Tuning a Helical Minibinder Against a DUF218 Protein

The target, a DUF218 domain-containing protein from Caulobacteraceae: MPNRLIVILGAAVRPDGRASPALIRRIDGGFRLAMAHPESLVFCSGGVGRYGPSEASIMAERLLAMGLAPERLVLDEASLDTLQTVVAAARFIRAEGLPGAIVCTDSYHTPRTRLCFAALGFSSLDGSVKAGPRHMGWPAWLRMRLREAPAIPYDGVLALTKRAGL

The starting binder, 82 residues long: MKAKKAIKILKKLLKLIGKKGEEKKIRQLISELRSTLRKNFSKKDYEDFAKYSRNIKFYNIVGNYKMVRKYVKKLIKALKKA

Modelled complex:
């Protein structure tokens, strides 16, 4: 694989500051991608949601504990939604001359994230972790799918409006 | 001392970051910083400093100058302890 940027998208942080199960799945999936792609930088993206610390800092802490070299990390503690993450990653990819991204998020979220990259004119590969009804429970899974359906066209249109400003 | 040059570069960055018309000089200083760190420190120490210098580069690329200043200050502090 060419030297693609591994982009780990954030997920909820618990009130006590610990990673949610969704965030842990994404971090662990990102680590597996990082080991399979030893030349790739790992882009940890996510600011402070309802509870701190930032999702990116929690990702970095866990990845370092798992043995990822510190020089491979890029922390985006500023992005608060999918489009912000993709714009920040896209700017970094262009500036570094990288071929594109490997998207590490839950599988239900991957279509929206990859649409945002495509709308900005950037290549992405699917590096998602499985997040079906068995992994997160039927009510939570259905809620996420329903959330994704209207968000996909909304973020796609917004990404197109931001393409010129890259 | 070997940290002196890196700290001088970082102090220049603090003066220039966010100023219109200085983007090329800022990129040159960031490149010089990363080269200086690579040349003057062991691999172990360089790896610790590299996470800060890479994030300085990242936040400058995306135009988040508050975060550039934050990471510059963190790196200066880490270098003074080395």
């Amino acid at each position: 694989m060419p030297n693609r940027l591994i982009v780990i998208l954030g997920a909820a942080v618990r009130p006590d500051g610990r990673a949610s199960p969704a965030l842990i799945r994404r971090i662990d999936g990102g680590f597996r991608l990082a080991m399979a792609h030893p030349e790739s930088l790992v882009f940890c993206s996510g600011g402070v949601g309802r509870y701190g610390p930032s999702e990116a800092s929690i990702m970095a802490e866990r990845l370092l504990a798992m043995g990822l070299a510190p020089e491979r990390l890029v922390l985006d503690e500023a992005s608060l939604d999918t489009l912000q993450t993709v714009v920040a990653a896209a700017r970094f990819i262009r500036a570094e001359g990288l071929p594109g991204a490997i998207v590490c998020t839950d599988s239900y979220h991957t279509p929206r994230t990859r649409l945002c990259f495509a709308a900005l004119g950037f290549s992405s590969l699917d590096g998602s972790v499985k997040a079906g009804p068995r992994h997160m429970g039927w009510p939570a899974w259905l809620r996420m799918r329903l959330r994704e359906a209207p968000a996909i066209p909304y973020d796609g249109v917004l990404a197109l409006t931001k393409r010129a400003g890259l | 001392m070997k940290a002196k040059k890196a700290i001088k570069i970082l102090k220049k960055l603090l003066k220039l970051i966010g100023k219109k018309g200085e983007e090329k000089k800022i990129r040159q200083l960031i490149s010089e910083l990363r080269s200086t760190l690579r040349k003057n420190f062991s691999k172990k120490d360089y790896e610790d400093f590299a996470k800060y210098s890479r994030n300085i580069k990242f936040y400058n690329i995306v135009g988040n100058y508050k975060m550039v200043r934050k990471y510059v200050k963190k790196l200066i502090k880490a270098l003074k302890k080395a």

The binder's third helix lay along the target strand running from Leu73 to Asp76. At one end were the target's Pro70 and Glu71; toward the other, Phe43, Val74, Ala88 and Phe92 formed a hydrophobic patch near Arg91, Ala95 and Glu96. All structures and outcomes described here were computed, and none was tested at the bench.

The first trial made the substitution D48G in the third helix, where Asp48 had no steady target contact. The variant's predicted affinity was about the same. Glycine made no steady contact either, and the starting binder remained the working design.

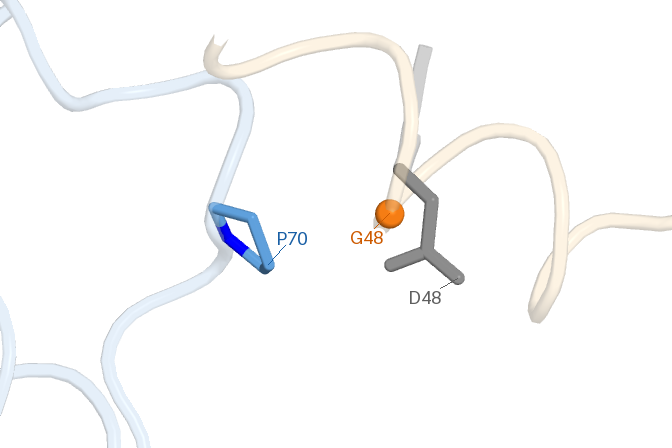
D48G near target Pro70, with the old side chain in gray, the new in orange and target residues in blue. In every panel, a dashed line is a polar contact in that particular model; a bond that most other predictions lack is treated as absent in the text.

The second trial, K20P, replaced a loop lysine with no regular target contact. It appeared to impair modeled binding severely, leaving no reliable docked position. Contacts did not explain this, though proline's restricted backbone may have disturbed the loop.

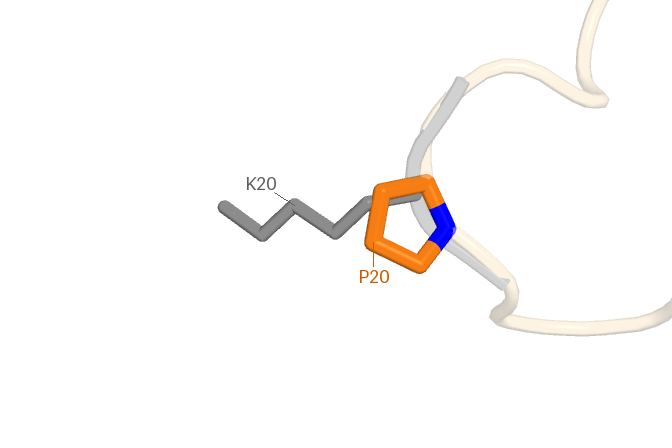
K20P, with no target residue near enough to show.

The third trial combined A50M, R54K and Y71W. Binder Ala50 rested on target Glu71, Arg54 lay against Leu41 and Val74 and hydrogen-bonded to the Glu71 backbone, and binder Tyr71 hydrogen-bonded to target Glu77. Together the substitutions sharply lowered predicted affinity. The complex could not be modeled with confidence; added bulk at positions 50 and 71 was one possible cause.

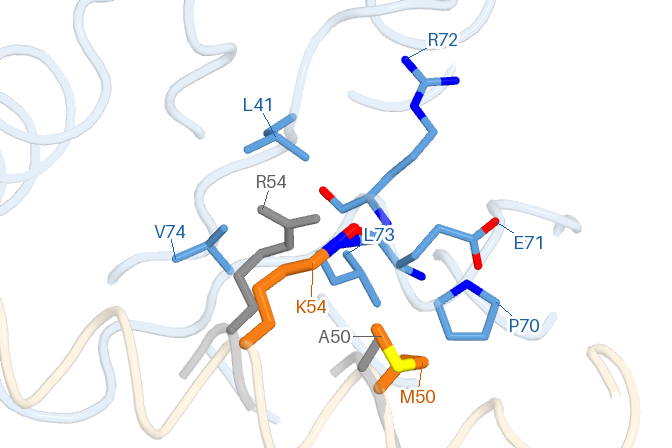
R54K and A50M beside target Leu41 and Pro70 through Val74.

The fourth trial was F58L. Binder Phe58 sat among target Phe43, Val74, Asp76, Ala88 and Phe92. Expected affinity was far lower, and no dependable binding mode emerged. Leucine is hydrophobic too, so the patch probably needed the breadth of a flat aromatic ring.

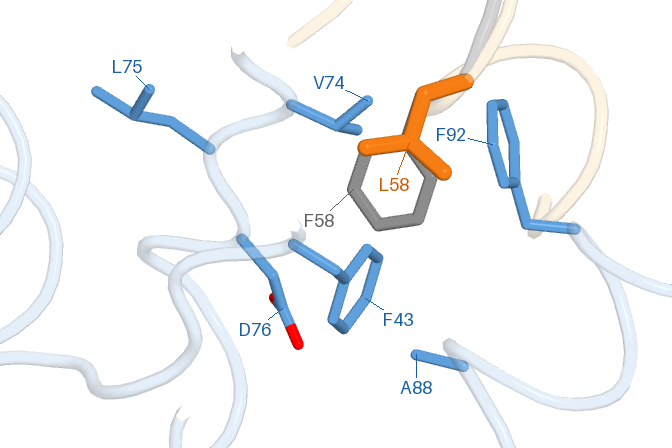
F58L superimposed on the earlier complex, among target Phe43, Val74, Ala88 and Phe92.

The fifth trial joined A50D, K57N and Y59F. Binder Ala50 touched target Glu71, Lys57 formed a salt bridge with Glu96, and Tyr59 hydrogen-bonded to the backbone of Leu75 and Glu77. Modeled binding suffered greatly, and the binder's placement became uncertain. Any of the three could have contributed: aspartate put acid beside acid, asparagine lacked lysine's charge, and phenylalanine lacked tyrosine's hydroxyl.

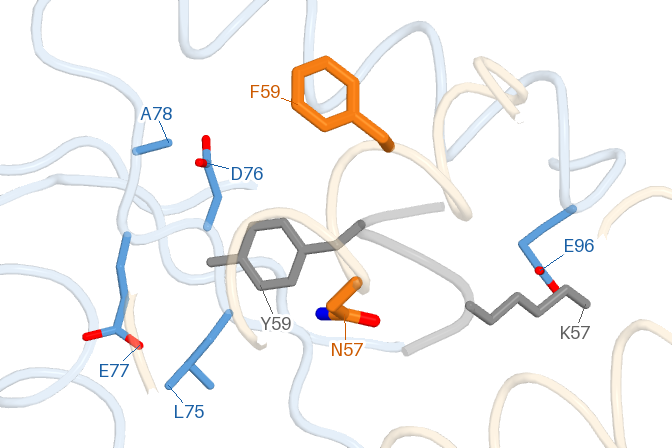
Y59F and K57N near target Leu75, Glu77 and Glu96.

The sixth trial introduced R54H, M67F and Y71F. Binder Arg54 contacted target Leu41, Val74 and the Glu71 backbone, Met67 grazed Glu77, and Tyr71 hydrogen-bonded to it. This combination lowered predicted affinity. His54 kept the backbone bond and added packing against target Glu71 and Leu73, while Phe67 settled against Glu77. Binder Phe71, however, could not hydrogen-bond to Glu77, a loss that may have outweighed these gains and new salt bridges from binder Arg27 and Arg38.

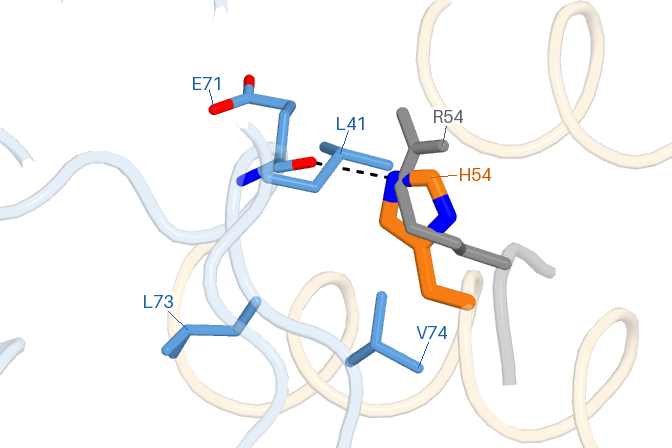
R54H beside target Leu41, Glu71, Leu73 and Val74.

The seventh trial made A50S, F58E and Y71T, altering the binder residues that met target Glu71, the hydrophobic patch and Glu77, respectively. Computed affinity was much lower, with no credible complex. Placing a carboxylate on a nonpolar surface beside target Asp76 was a likely cause, though it was not tested alone.

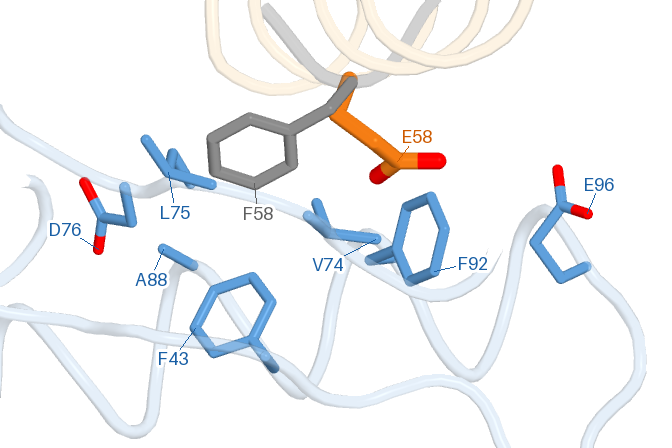
F58E overlaid on the earlier complex, near target Phe43, Asp76 and Phe92.

The eighth trial, F58I, exchanged the ring on the hydrophobic patch for a branched chain. It appeared to weaken modeled binding drastically. The binder docked differently, with Ile58 against target Pro70 and Leu73. Like leucine, isoleucine seemed unable to anchor the helix on the patch.

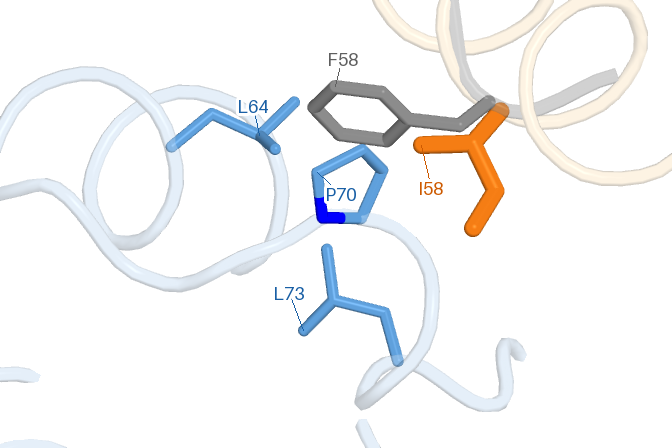
F58I with the two binders superimposed, near target Leu64, Pro70 and Leu73.

The ninth trial was N55T. Binder Asn55 lay against target Leu75 and hydrogen-bonded to its backbone. The substitution raised predicted affinity, and this variant became the working design. Thr55 kept both interactions, while new ones appeared elsewhere: a backbone hydrogen bond between binder Glu47 and target Glu71, packing of binder Lys51 on Leu73, and a salt bridge from binder Lys70 to Glu77. The compact threonine may have let the helix seat more closely.

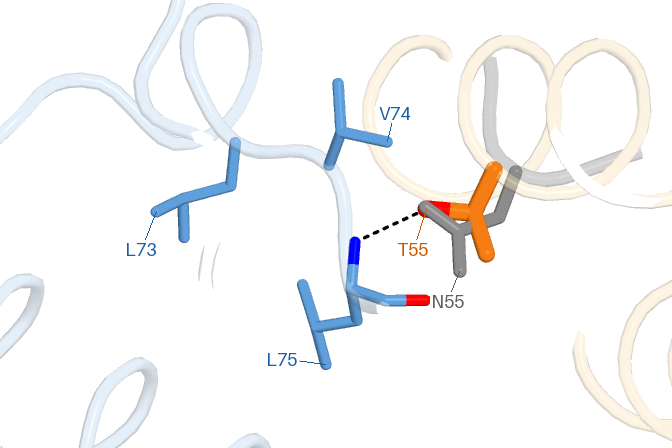
N55T against target Leu73, Val74 and Leu75.

The tenth trial combined K4D, Y46F and E47Q. Binder Lys4 had no steady target contact, Tyr46 brushed target Glu71, and Glu47 pressed against that same acidic residue while bonding to its backbone. Expected affinity was higher, and all three substitutions were carried forward. Gln47 packed against target Pro70 and Glu71, without the backbone bond; contacts at positions 4 and 46 were unchanged. Relief of charge repulsion was a plausible, though not isolated, explanation.

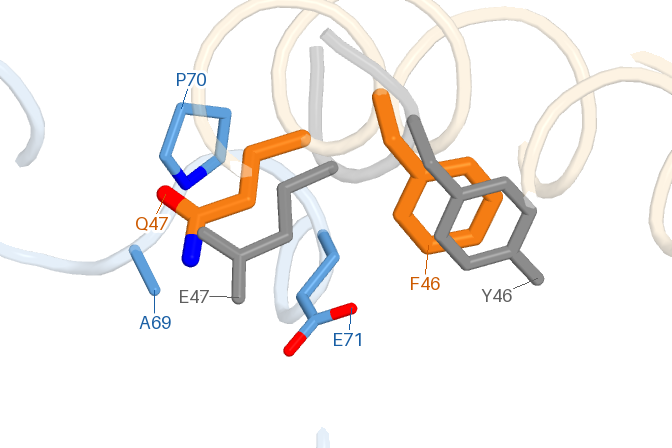
E47Q and Y46F near target Ala69, Pro70 and Glu71.

The eleventh trial made R54D, T55E and Y71R. Binder Arg54 and Thr55 hydrogen-bonded to the target backbone at Glu71 and Leu75, and binder Tyr71 to Glu77. Modeled binding was badly impaired, and no trustworthy arrangement was found. Two new carboxylates probably suited this acid-flanked stretch poorly, and losing the tyrosine may also have mattered.

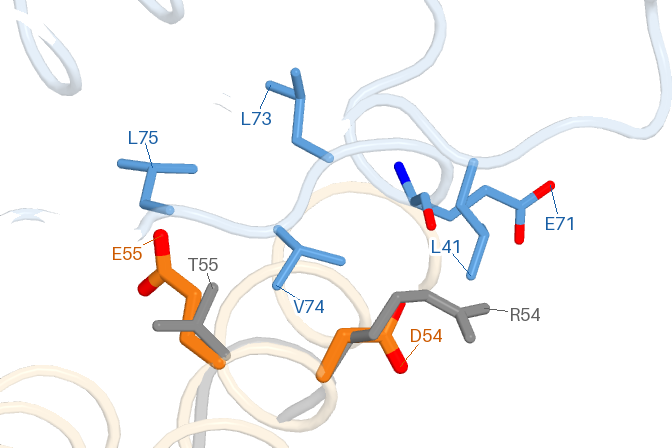
R54D and T55E placed on the earlier complex, beside target Glu71 and Leu73 through Leu75.

The twelfth trial introduced D48V, K51M and R54N. Binder Asp48 now skimmed target Pro70, Lys51 lay across Pro70, Leu73 and Leu75, and Arg54 touched Leu41, Val74 and the Glu71 backbone. The set raised predicted affinity and became the working design. Val48 packed on target Pro70, Met51 covered Pro70 and Leu73, and Asn54 hydrogen-bonded to the backbone of both Glu71 and Leu73. Binder Gln47 also gained a backbone bond to Glu71. Nonpolar side chains on a nonpolar surface and an amide pairing with exposed backbone could each have helped.

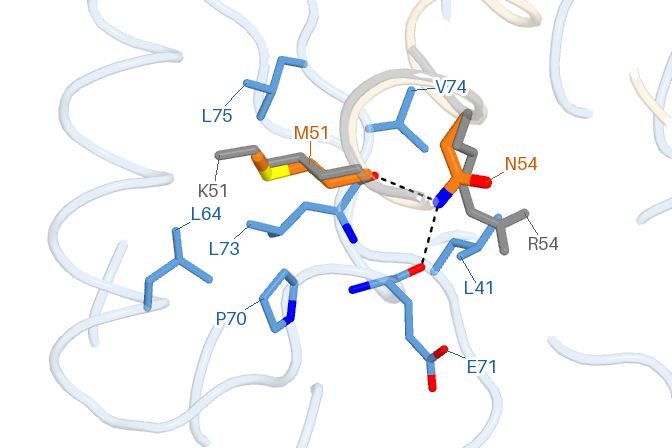
R54N and K51M near target Pro70, Glu71 and Leu73.

The thirteenth trial joined F46M, M51A and I61T. Binder Phe46 lightly touched target Glu71, Met51 covered Pro70 and Leu73, and Ile61 met Arg91, Phe92 and Ala95. Computed affinity was far lower. Met46 made no steady contact, Ala51 lost Pro70, and Thr61 lost Arg91. Binder Gln47 and Val48 also lost their holds on Glu71 and Pro70, respectively. Thinner packing at both ends of the site apparently outweighed a new salt bridge from binder Lys43 to Glu71.

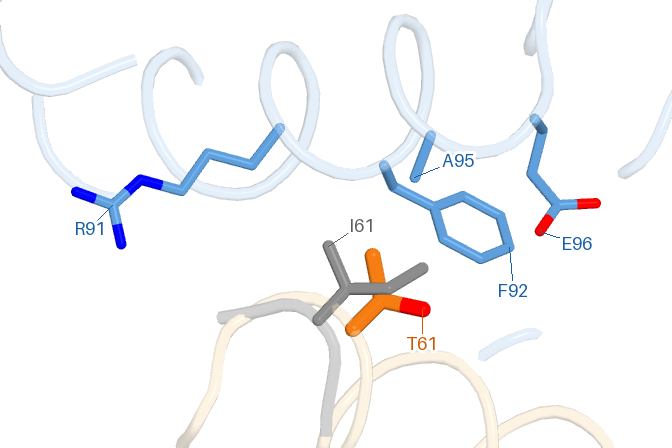
I61T beside target Arg91, Phe92, Ala95 and Glu96.

The fourteenth trial made Q47M, K57H and F58W. Binder Gln47 lay against target Pro70 and Glu71, Lys57 paired with Glu96, and Phe58 occupied the hydrophobic patch. Modeled binding deteriorated markedly, with no convincing docked structure. Tryptophan may have been too large, or the mostly neutral histidine a poor partner for Glu96.

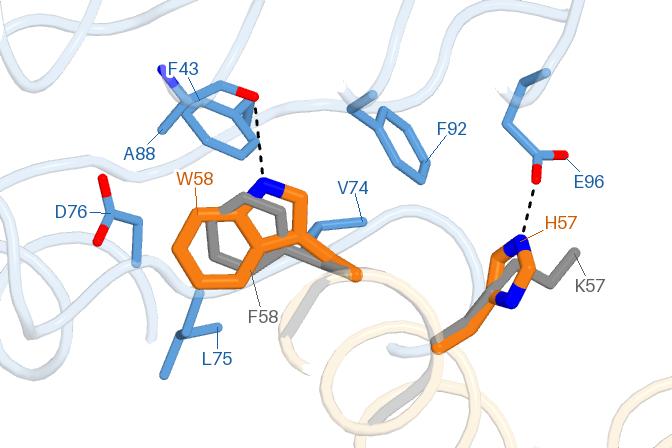
F58W and K57H near target Phe43, Phe92 and Glu96.

The fifteenth trial combined R27K, F58L and V62F. Binder Arg27 by now bonded to target Glu96 and the Ala95 backbone, Phe58 covered the patch, and Val62 touched Ala88 and Arg91. Predicted affinity dropped steeply. Lys27 made no steady contact, Leu58 missed Ala88, and Phe62 reached no new partners. Binder Gln47 and Tyr59 lost their bonds to the Glu71 and Leu75 backbone, and Val48 left Pro70, suggesting that the whole helix sat less well.

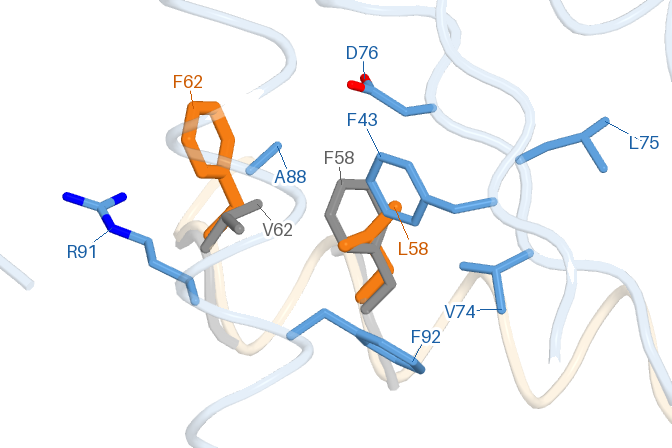
F58L and V62F among target Phe43, Ala88, Arg91 and Phe92.

The best design came from the twelfth trial and carried K4D, Y46F, E47Q, D48V, K51M, R54N and N55T. Its interface was modeled with confidence, and its predicted binding was far better than at the start.

The final sequence: MKADKAIKILKKLLKLIGKKGEEKKIRQLISELRSTLRKNFSKKDFQVFAMYSNTIKFYNIVGNYKMVRKYVKKLIKALKKA

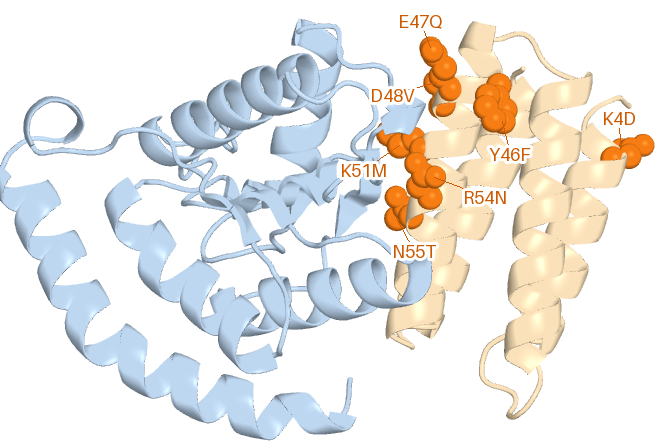
The final complex, with the target pale blue, the binder pale orange and substituted side chains as orange spheres.

For this target, the predictions favored phenylalanine at binder position 58 on the hydrophobic patch, supported by Ile61 and Val62. They favored compact, neutral hydrogen-bonding residues, Asn54 and Thr55, along the target's exposed backbone, with Tyr59 continuing the row. Around target Pro70, Glu71 and Leu73, the preferred side chains were uncharged: Gln47, Val48, a small Ala50 and Met51. At the edges, binder Arg27 and Lys57 paired with target Glu96, and binder Lys70 and Tyr71 with Glu77. The predictions argued against replacing Phe58 or putting proline at position 20 and, less certainly because these changes came in groups, against adding acids to the binding face, trimming its hydrophobic side chains or removing its tyrosine hydroxyls.